# Designing a nanobody against a Kroppenstedtia DUF4309 domain-containing protein

Target, a DUF4309 domain-containing protein from Kroppenstedtia: MRDFRFELNNANIEALKKGEISGFPVQLGDDENRVKKVLGKPDQRKDDGQGQITLSYPNYELSLVDYEGVGVEMKKLKVPVVKAVSFPVQMTKSDIEAVMGKPSDQRVLRPNYPELEYQLGRYDLLFLTTQERKVFEGPYDELYFVDSRT

Starting nanobody, numbered sequentially along the chain: QVQLVESGGGSVQAGGSLRLSCAASGNTSRLNTYGWFRQAPGKEREGVAALNKKLLQLYYADSVKGRFTVSLDNAKNTVYLQMNSLKPEDTALYYCAAGEASVFVDWSDPADYQYWGQGTQVTVSA

Modelled complex:
């Protein structure tokens, strides 16, 4: 599990709509105690001192937050919880559409940094690039699975 | 298109507090990121604080950590910067910025933001 590798395919999509990653023992919303129990010690734990923690594993990263909300009703959590999981990928827009269909939205992070978004109810699937791409065809090299509630 | 309008700037003595507001209007449904920048005379614009509402991420420059708080009232499309324990070094023109990206490449880089306000002046006397 610690060395889990994600592959995007039709079998995984229905699980993602429920906030689940097929074959992966951690779900969005799990707290850090559960993460440590089922995945063991990360290769790196990075705490930014602002309530955001990154846990790095061989083939994925977990983004945790120790709060809910971003407004006047922000609430501190006793134990950080998984807000997002990221995986490395190497897919063009055509590759992604063959599995996911048409994106819910297409965005630009900054000039030549395109993003594809798939809205899966409460959750979002985001395809990103860490390199400049002049067109939305990509390829995309990062995938985020995010709990987008609030 | 999106319009950002800052308010709440003014003059205050060192140790005082101010709250800046930035009201977003227009096609705001695509906005995910918000940032506050400042520019003092003769200096380059610098990032002060930012938030990403999709990932619930908050960022602060080291010089303002513990003193400034960024927050969002999503129902009003209004982002705030609460500035406490103000110092003369905080004197600057403060800009609100907003972006459509779901994640930051660099929260402190102006290139991450597509929309900008006109700025509001904050002056802190010794």
């Amino acid at each position: 599990m610690r060395d889990f590798r994600f592959e995007l395919n039709n079998a995984n999509i229905e699980a993602l709509k429920k906030g689940e990653i097929s074959g992966f023992p951690v779900q969005l919303g799990d707290d850090e105690n559960r993460v440590k129990k089922v995945l063991g010690k990360p290769d790196q734990r990075k705490d930014d001192g602002q309530g955001q923690i990154t846990l790095s594993y061989p083939n994925y990263e977990l983004s945790l937050v120790d709060y809910e909300g971003v407004g006047v009703e922000m609430k501190k959590l006793k134990v950080p919880v998984v807000k997002a999981v990221s995986f490395p990928v190497q897919m063009t827009k055509s590759d992604i559409e063959a599995v996911m269909g048409k994106p819910s939205d297409q965005r630009v992070l900054r000039p030549n940094y395109p993003e594809l978004e798939y809205q899966l109810g409460r959750y979002d699937l985001l395809f990103l690039t860490t390199q400049e791409r002049k067109v939305f065809e990509g390829p995309y090299d990062e995938l985020y699975f995010v709990d987008s509630r609030t | 298109q999106v319009q950002l309008v800052e308010s709440g700037g003014g003059s205050v003595q060192a140790g005082g507090s101010l709250r800046l507001s930035c009201a977003a209007s227009g096609n705001t449904s695509r906005l995910n990121t918000y940032g506050w920048f400042r520019q003092a005379p003769g200096k380059e614009r610098e990032g002060v604080a930012a938030l990403n509402k999709k990932l619930l991420q908050l960022y602060y420059a080291d010089s303002v950590k513990g003193r400034f708080t960024v927050s969002l009232d999503n129902a009003k499309n209004t982002v705030y910067l609460q500035m406490n324990s103000l110092k003369p070094e905080d004197t600057a023109l403060y800009y609100c910025a907003a972006g459509e990206a779901s994640v930051f490449v660099d929260w402190s880089d102006p290139a991450d933001y597509q929309y900008w306000g006109q700025g509001t002046q904050v002056t802190v006397s010794a």

All structures and binding effects described here were predicted by computation, and none was measured in a laboratory.

## Trial 1

The substitutions p.Gln57Gly in CDR2 and p.Val105Arg in CDR3 came out ahead of the starting design in the prediction. Binder Val105 had rested against target Leu109 and Arg110. The longer arginine kept the Arg110 contact, reached target Tyr113 and hydrogen-bonded to the backbone of target Thr129. Glycine gave up most of the packing against target Gln52, while neighboring binder Leu56 gained contact with target Tyr67. Either substitution could have supplied the benefit, and both entered the running best.

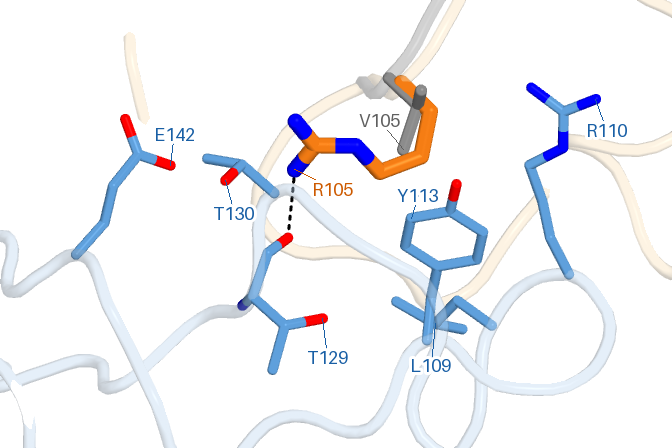
The p.Val105Arg substitution near target Arg110, Tyr113 and Thr129, with the old side chain gray, the new one orange and target residues blue. Dashes in these pictures mark polar contacts in a single prediction; the description keeps to bonds found in a majority of the models.

## Trial 2

Combining p.Lys54Arg and p.Leu55Ile in CDR2 with p.Arg105Phe and p.Asp109Leu in CDR3 ranked lower than the running best. Binder Arg54 preserved the lysine's salt bridges to target Glu117 and Asp124, but brought positive charge near target Arg107. Isoleucine only grazed target Val146, where leucine had packed. Phenylalanine found no stable partner, and removing binder Asp109 broke a salt bridge to target Arg110. With several plausible causes for the decline, all four were discarded.

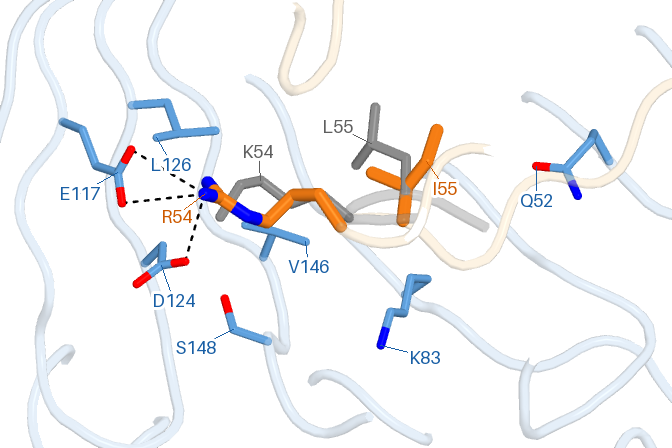
The p.Lys54Arg and p.Leu55Ile substitutions beside target Glu117, Asp124 and Val146.

## Trial 3

The predicted effect of p.Arg30Tyr with p.Asn32Gly, both in CDR1, was negative. Binder Arg30 had formed a salt bridge with target Asp105, despite lying near the like-charged target Arg107. Tyrosine touched the aspartate but could not complement its charge. Glycine removed only a faint contact with target Arg107, so the lost salt bridge seemed the likelier cause, although a change in loop flexibility remained possible. Neither was kept.

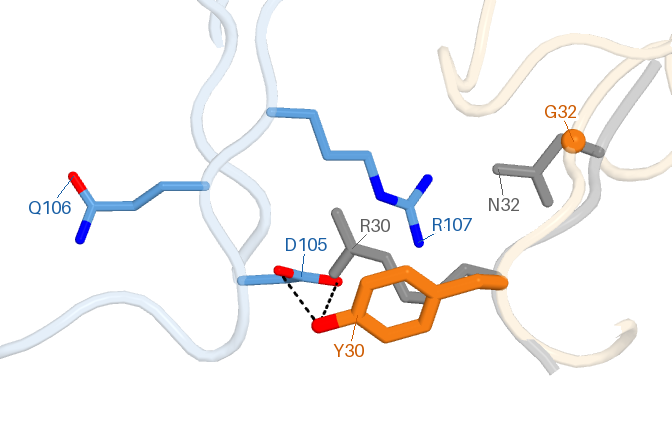
The p.Arg30Tyr and p.Asn32Gly substitutions facing target Asp105, Gln106 and Arg107.

## Trial 4

With p.Leu56Ala and p.Leu58Lys in CDR2, the design ranked level with the running best. Alanine retained leucine's packing on target Lys83 but lost that on target Val65, Tyr67, Gly69 and Val70. Lysine shifted from target Tyr67 to Val70 and Met74, its long aliphatic stem plausibly standing in for leucine. Both positions kept their backbone hydrogen bonds, to target Tyr67 and Gln52 respectively, which may explain the tolerance. The running best was unchanged.

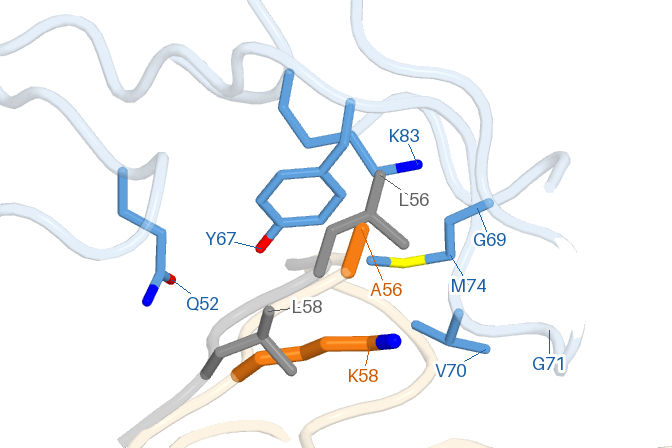
The p.Leu56Ala and p.Leu58Lys substitutions among target Gln52, Tyr67, Val70, Met74 and Lys83.

## Trial 5

The pair p.Arg30Thr in CDR1 and p.Val103Thr in CDR3 was expected to hurt binding. The short, uncharged binder Thr30 made no lasting contact, again sacrificing the salt bridge to target Asp105. At binder position 103, exchanging a methyl group for a hydroxyl loosened the packing against hydrophobic target Leu128. Either mismatch could have mattered, and both substitutions were dropped.

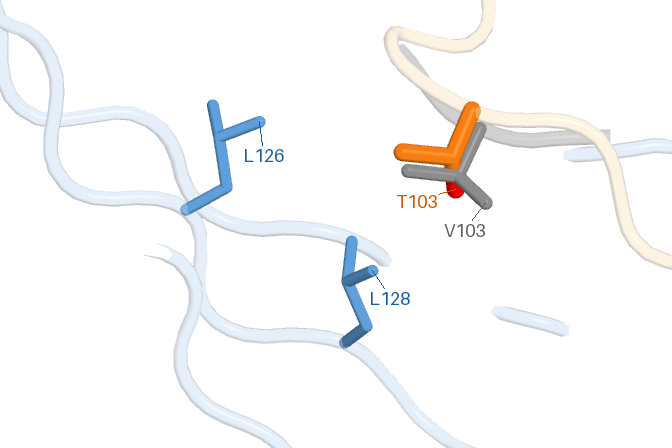
The p.Val103Thr substitution next to target Leu126 and Leu128.

## Trial 6

A design carrying p.Arg30Ile in CDR1, p.Leu51Val and p.Lys54Phe in CDR2, and p.Asp112Tyr in CDR3 fell behind in the prediction. Binder Ile30 lost touch with target Asp105, and the shortened Val51 no longer reached target Val70. Phenylalanine lay against target Asp124 and Leu126 in place of lysine's two salt bridges, while tyrosine touched target Arg110 without pairing with its charge. Nonpolar contact apparently could not make up for these combined losses, and the set was rejected.

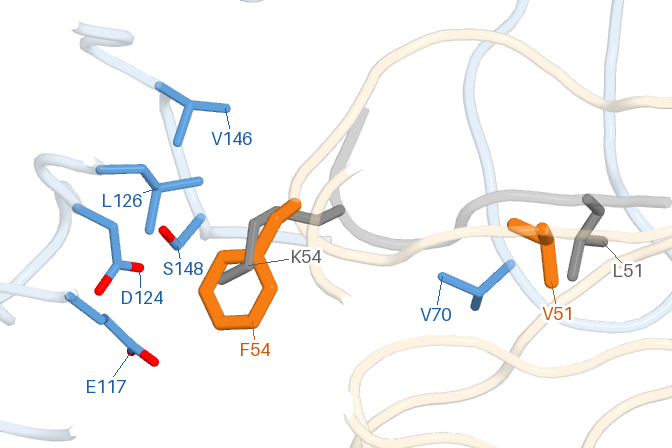
The p.Lys54Phe and p.Leu51Val substitutions with target Val70, Glu117, Asp124 and Leu126.

## Trial 7

Introducing p.Leu58Tyr in CDR2 and p.Val103Ala in CDR3 lowered the ranking. Tyrosine kept the backbone hydrogen bond to target Gln52 and the packing on Tyr67, and added target Met74. However, binder Leu51 and Leu56 lost contacts with target Val70 and Gly69, respectively. Alanine was too short to do more than brush target Leu128. As in trial 5, a weaker hydrophobic contact there accompanied a decline, though tyrosine might have shared the blame. Neither was retained.

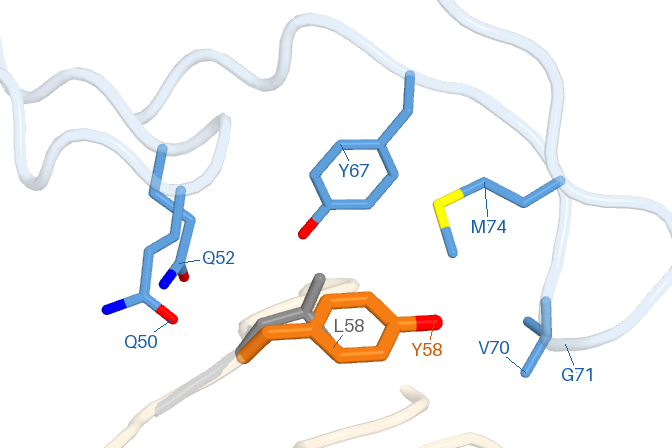
The p.Leu58Tyr substitution near target Gln52, Tyr67 and Met74.

## Trial 8

The CDR3 substitutions p.Ala111Ser and p.Asp112Glu made little difference to the prediction. Serine hydrogen-bonded to target Arg110, which alanine had scarcely touched, whereas glutamate lost the aspartate's salt bridge to that same residue. The two effects may have canceled, or contacts with this flexible loop arginine may have counted for little. The running best stood.

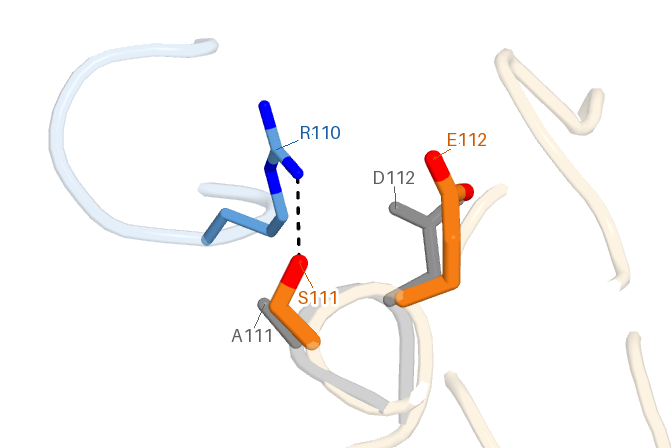
The p.Ala111Ser and p.Asp112Glu substitutions around target Arg110.

## Trial 9

Together, p.Gly57Ser in CDR2 and p.Asp112Val in CDR3 ranked lower. Serine packed against target Gln52 more closely than glycine had, but adjacent binder Leu58 lost its backbone hydrogen bond to that residue. Valine gave up the salt bridge to target Arg110. Because that bridge had vanished without a net penalty in trial 8, disturbance of the CDR2 backbone was a reasonable, though unproven, explanation. Both were set aside.

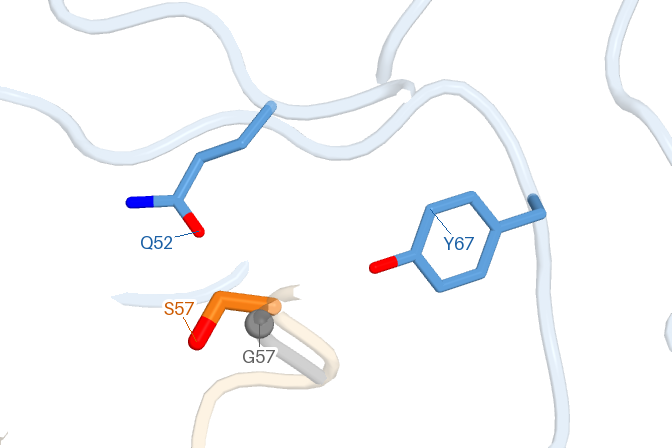
The p.Gly57Ser substitution beside target Gln52 and Tyr67.

## Trial 10

The adjacent CDR2 substitutions p.Gly57Asn and p.Leu58Asp came out far behind in the prediction. The binder settled into a different pose, with asparagine hydrogen-bonding to target Tyr67 and aspartate to the backbone of target Gly71. Binder position 58 lost its backbone bond to target Gln52, and binder Leu51, Leu56 and position 58 all lost hydrophobic contacts. A short, charged side chain probably suited the surface around target Tyr67 and Met74 poorly, although losing glycine could also have contributed. The pair was discarded.

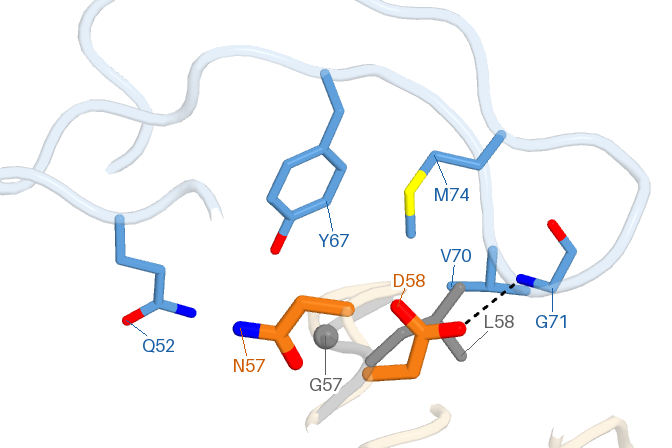
The p.Leu58Asp and p.Gly57Asn substitutions near target Gln52, Tyr67, Gly71 and Met74, with the old binder superimposed on the new pose.

## Trial 11

The predicted effect of p.Leu55Phe in CDR2 with p.Asp112Glu in CDR3 was roughly neutral. Binder Leu55 had packed only on target Val146, whereas the aromatic ring spread across target Ala84, Leu126, Tyr144 and Val146. Glutamate again failed to hold target Arg110. That loss may have masked a gain from the ring, but the paired test could not establish this. Neither substitution was adopted here.

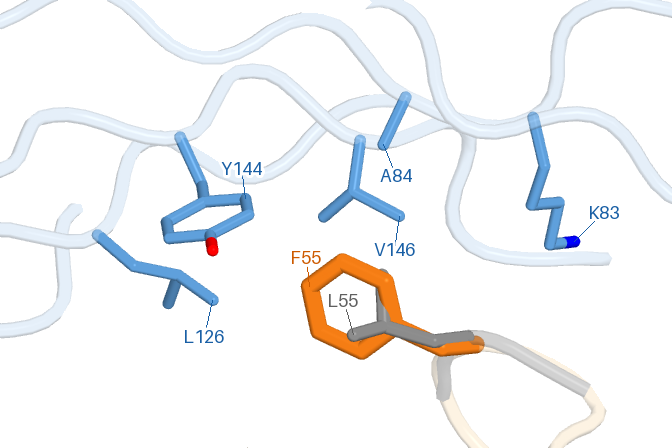
The p.Leu55Phe substitution against target Ala84, Leu126, Tyr144 and Val146.

## Trial 12

The combination of p.Asn52Leu, p.Leu55Phe and p.Leu56Ser in CDR2 with p.Ala111Glu in CDR3 was expected to help binding. Phenylalanine covered the same hydrophobic patch as in trial 11. Serine surrendered leucine's packing but kept the backbone bond to target Tyr67 and hydrogen-bonded to target Lys83. Binder Leu58 and framework Tyr60 gained backbone hydrogen bonds to target Tyr67 and Gln50, respectively.

Binder positions 52 and 111 had little contact before or after, so the contacts did not explain any role they played. A better-seated CDR2 was a plausible source of the improvement, and all four substitutions joined the running best.

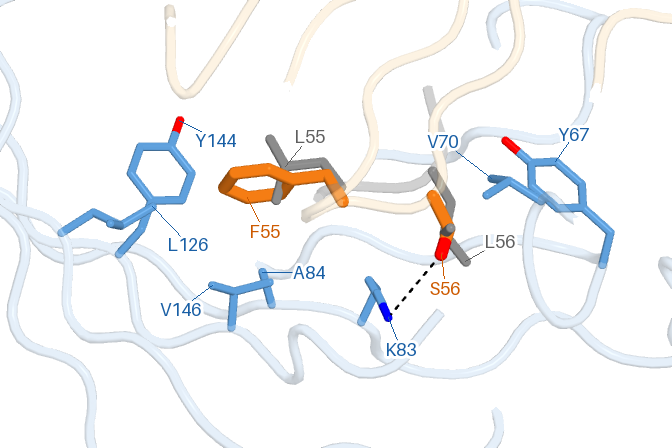
The p.Leu56Ser and p.Leu55Phe substitutions with target Tyr67, Lys83, Leu126, Tyr144 and Val146.

## Trial 13

With p.Leu58Ile and p.Tyr59His in CDR2, the design ranked far lower. Isoleucine kept the backbone bond to target Gln52, lost the one to Tyr67, and traded target Val70 for Met74. Histidine reproduced neither tyrosine's hydrogen bond nor its packing with target Gln52. Nearby, binder Ser56 lost its bond to target Lys83. Branching close to the backbone and a shorter aromatic side chain may together have unsettled this segment, and neither was kept.

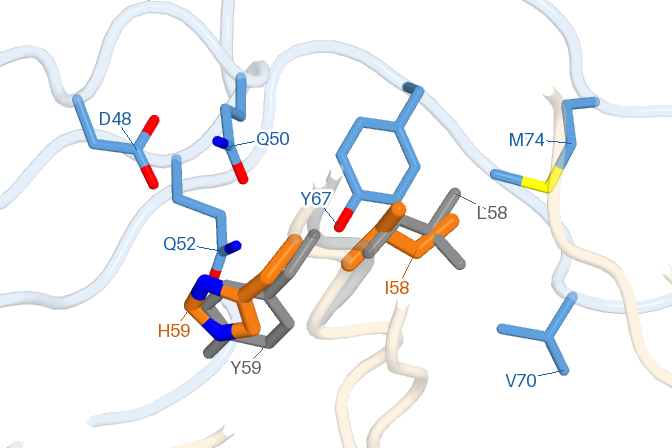
The p.Leu58Ile and p.Tyr59His substitutions near target Gln50, Gln52, Tyr67 and Val70.

## Trial 14

The pair p.Ser56Trp in CDR2 and p.Glu100Val in CDR3 came out ahead in the prediction. Tryptophan replaced serine's hydrogen bond to target Lys83 with broad packing across target Val65, Glu68, Gly69, Val70, Lys83 and Arg149. It retained the backbone bond to target Tyr67 and added a hydrogen bond to the backbone of target Arg149. Valine packed on target Arg107, which glutamate had only skimmed. The large indole ring offered the more obvious explanation, but its contribution was not isolated. Both were carried forward.

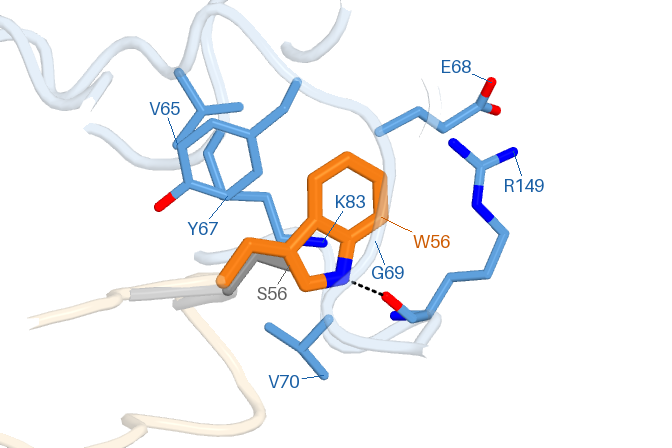
The p.Ser56Trp substitution among target Val65, Tyr67, Val70, Lys83 and Arg149.

## Trial 15

The CDR2 substitutions p.Phe55His and p.Tyr59Ile had a negative predicted effect. The smaller, more polar histidine made only glancing contact with the patch that phenylalanine had covered. Isoleucine lost tyrosine's packing and hydrogen bond with target Gln52, and binder Leu58 lost its backbone bond there too. Weakening either of these aromatic contacts could have explained the result, and the running best remained in place.

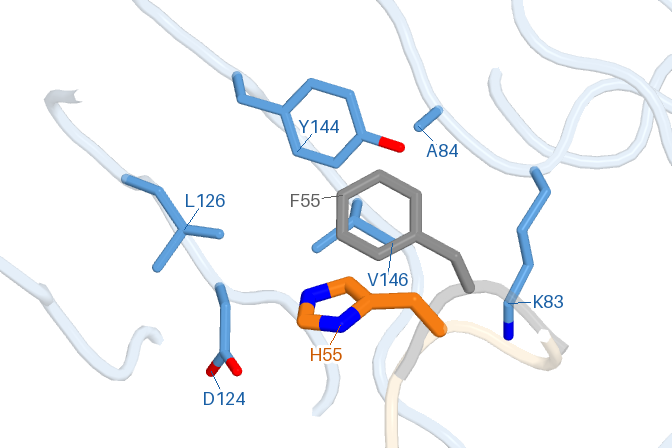
The p.Phe55His substitution facing target Ala84, Leu126, Tyr144 and Val146.

## Trial 16

Combining p.Phe55Asp and p.Gly57Tyr in CDR2 with p.Ser102Gly and p.Gln114Asn in CDR3 put the design far behind in the prediction. Aspartate hydrogen-bonded to target Tyr144 but abandoned the rest of the hydrophobic patch. Glycine removed serine's side-chain hydrogen bonds to target Arg107 and Glu115. Tyrosine added contacts with target Gln52, Ser63 and Val65, while asparagine lost a marginal one with target Leu109. The new contacts apparently could not offset a charge placed on a nonpolar surface and the missing hydroxyl. All four were rejected.

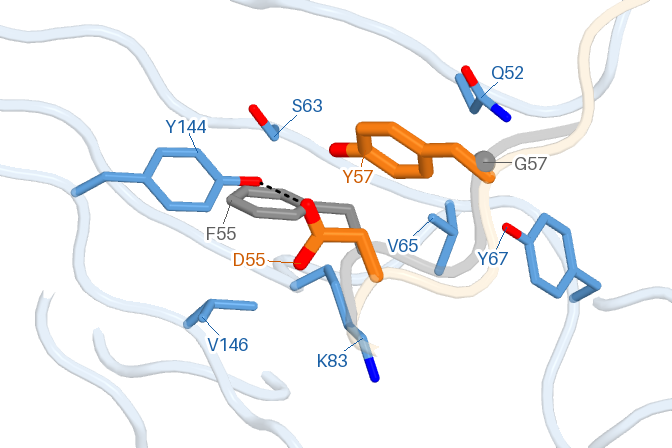
The p.Phe55Asp and p.Gly57Tyr substitutions with target Gln52, Ser63, Val65, Tyr144 and Val146.

## Trial 17

The design with p.Leu58Arg in CDR2 and p.Val103Ile in CDR3 ranked about even with the running best. Arginine preserved leucine's backbone bonds and packing, and added hydrogen bonds to the backbone of target Gly69, Val70 and Gly71. These brought no evident net gain, perhaps because of the cost of immobilizing and desolvating a long, charged side chain. Isoleucine packed on target Leu128 as valine had. Neither was adopted.

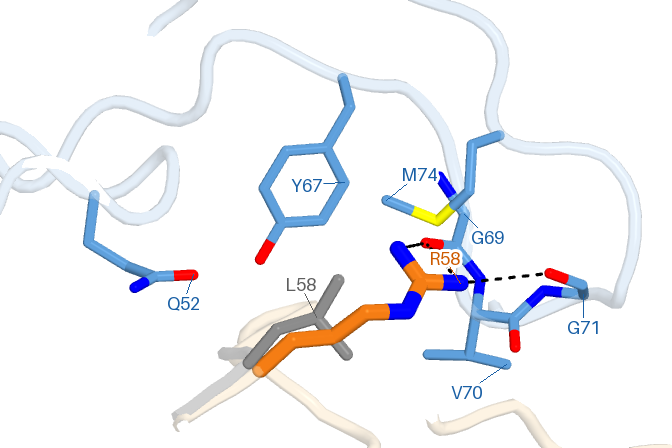
The p.Leu58Arg substitution beside target Tyr67, Gly69, Val70, Gly71 and Met74.

## The final design and what the predictions favored

The best design overall, from trial 14, had this sequence: QVQLVESGGGSVQAGGSLRLSCAASGNTSRLNTYGWFRQAPGKEREGVAALLKKFWGLYYADSVKGRFTVSLDNAKNTVYLQMNSLKPEDTALYYCAAGVASVFRDWSDPEDYQYWGQGTQVTVSA

It ranked far higher than the start, with a confidently predicted interface, and carried p.Asn52Leu, p.Leu55Phe, p.Leu56Trp, p.Gln57Gly, p.Glu100Val, p.Val105Arg and p.Ala111Glu.

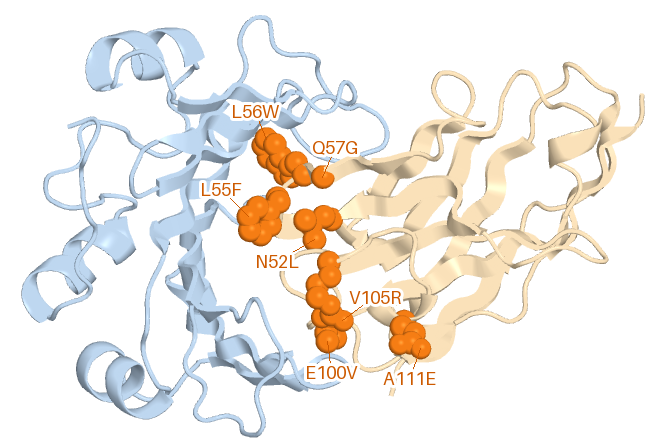
The whole final complex, with the target pale blue, the binder pale orange and side chains that differ from the start shown as orange spheres.

Because substitutions were always tested in groups, the preferences at single positions were inferences. The predictions favored an interface centered on the binder's CDR2: Phe55 on the hydrophobic patch around target Tyr144 and Val146, Trp56 spanning target Val70, Lys83 and Arg149, glycine at 57, and Tyr59 against target Gln52. Binder position 58 accepted leucine, lysine or arginine, all unbranched near the backbone and able to preserve its bond to target Gln52.

Around this center, the predictions favored positive binder residues opposite the target's acids, with Arg30 at target Asp105 and Lys54 at target Glu117 and Asp124. In CDR3, they favored Ser102 bonding to target Arg107 and Glu115, valine or isoleucine at 103 against target Leu128, and Arg105 reaching target Tyr113. Salt bridges to target Arg110 appeared less important.

The changes to avoid, judging from the lower-ranked designs, were removing the binder's charge at 30 or 54, placing polar residues at 55, adding a side chain at 57, using aspartate or isoleucine at 58, replacing Tyr59, and making 103 smaller or more polar.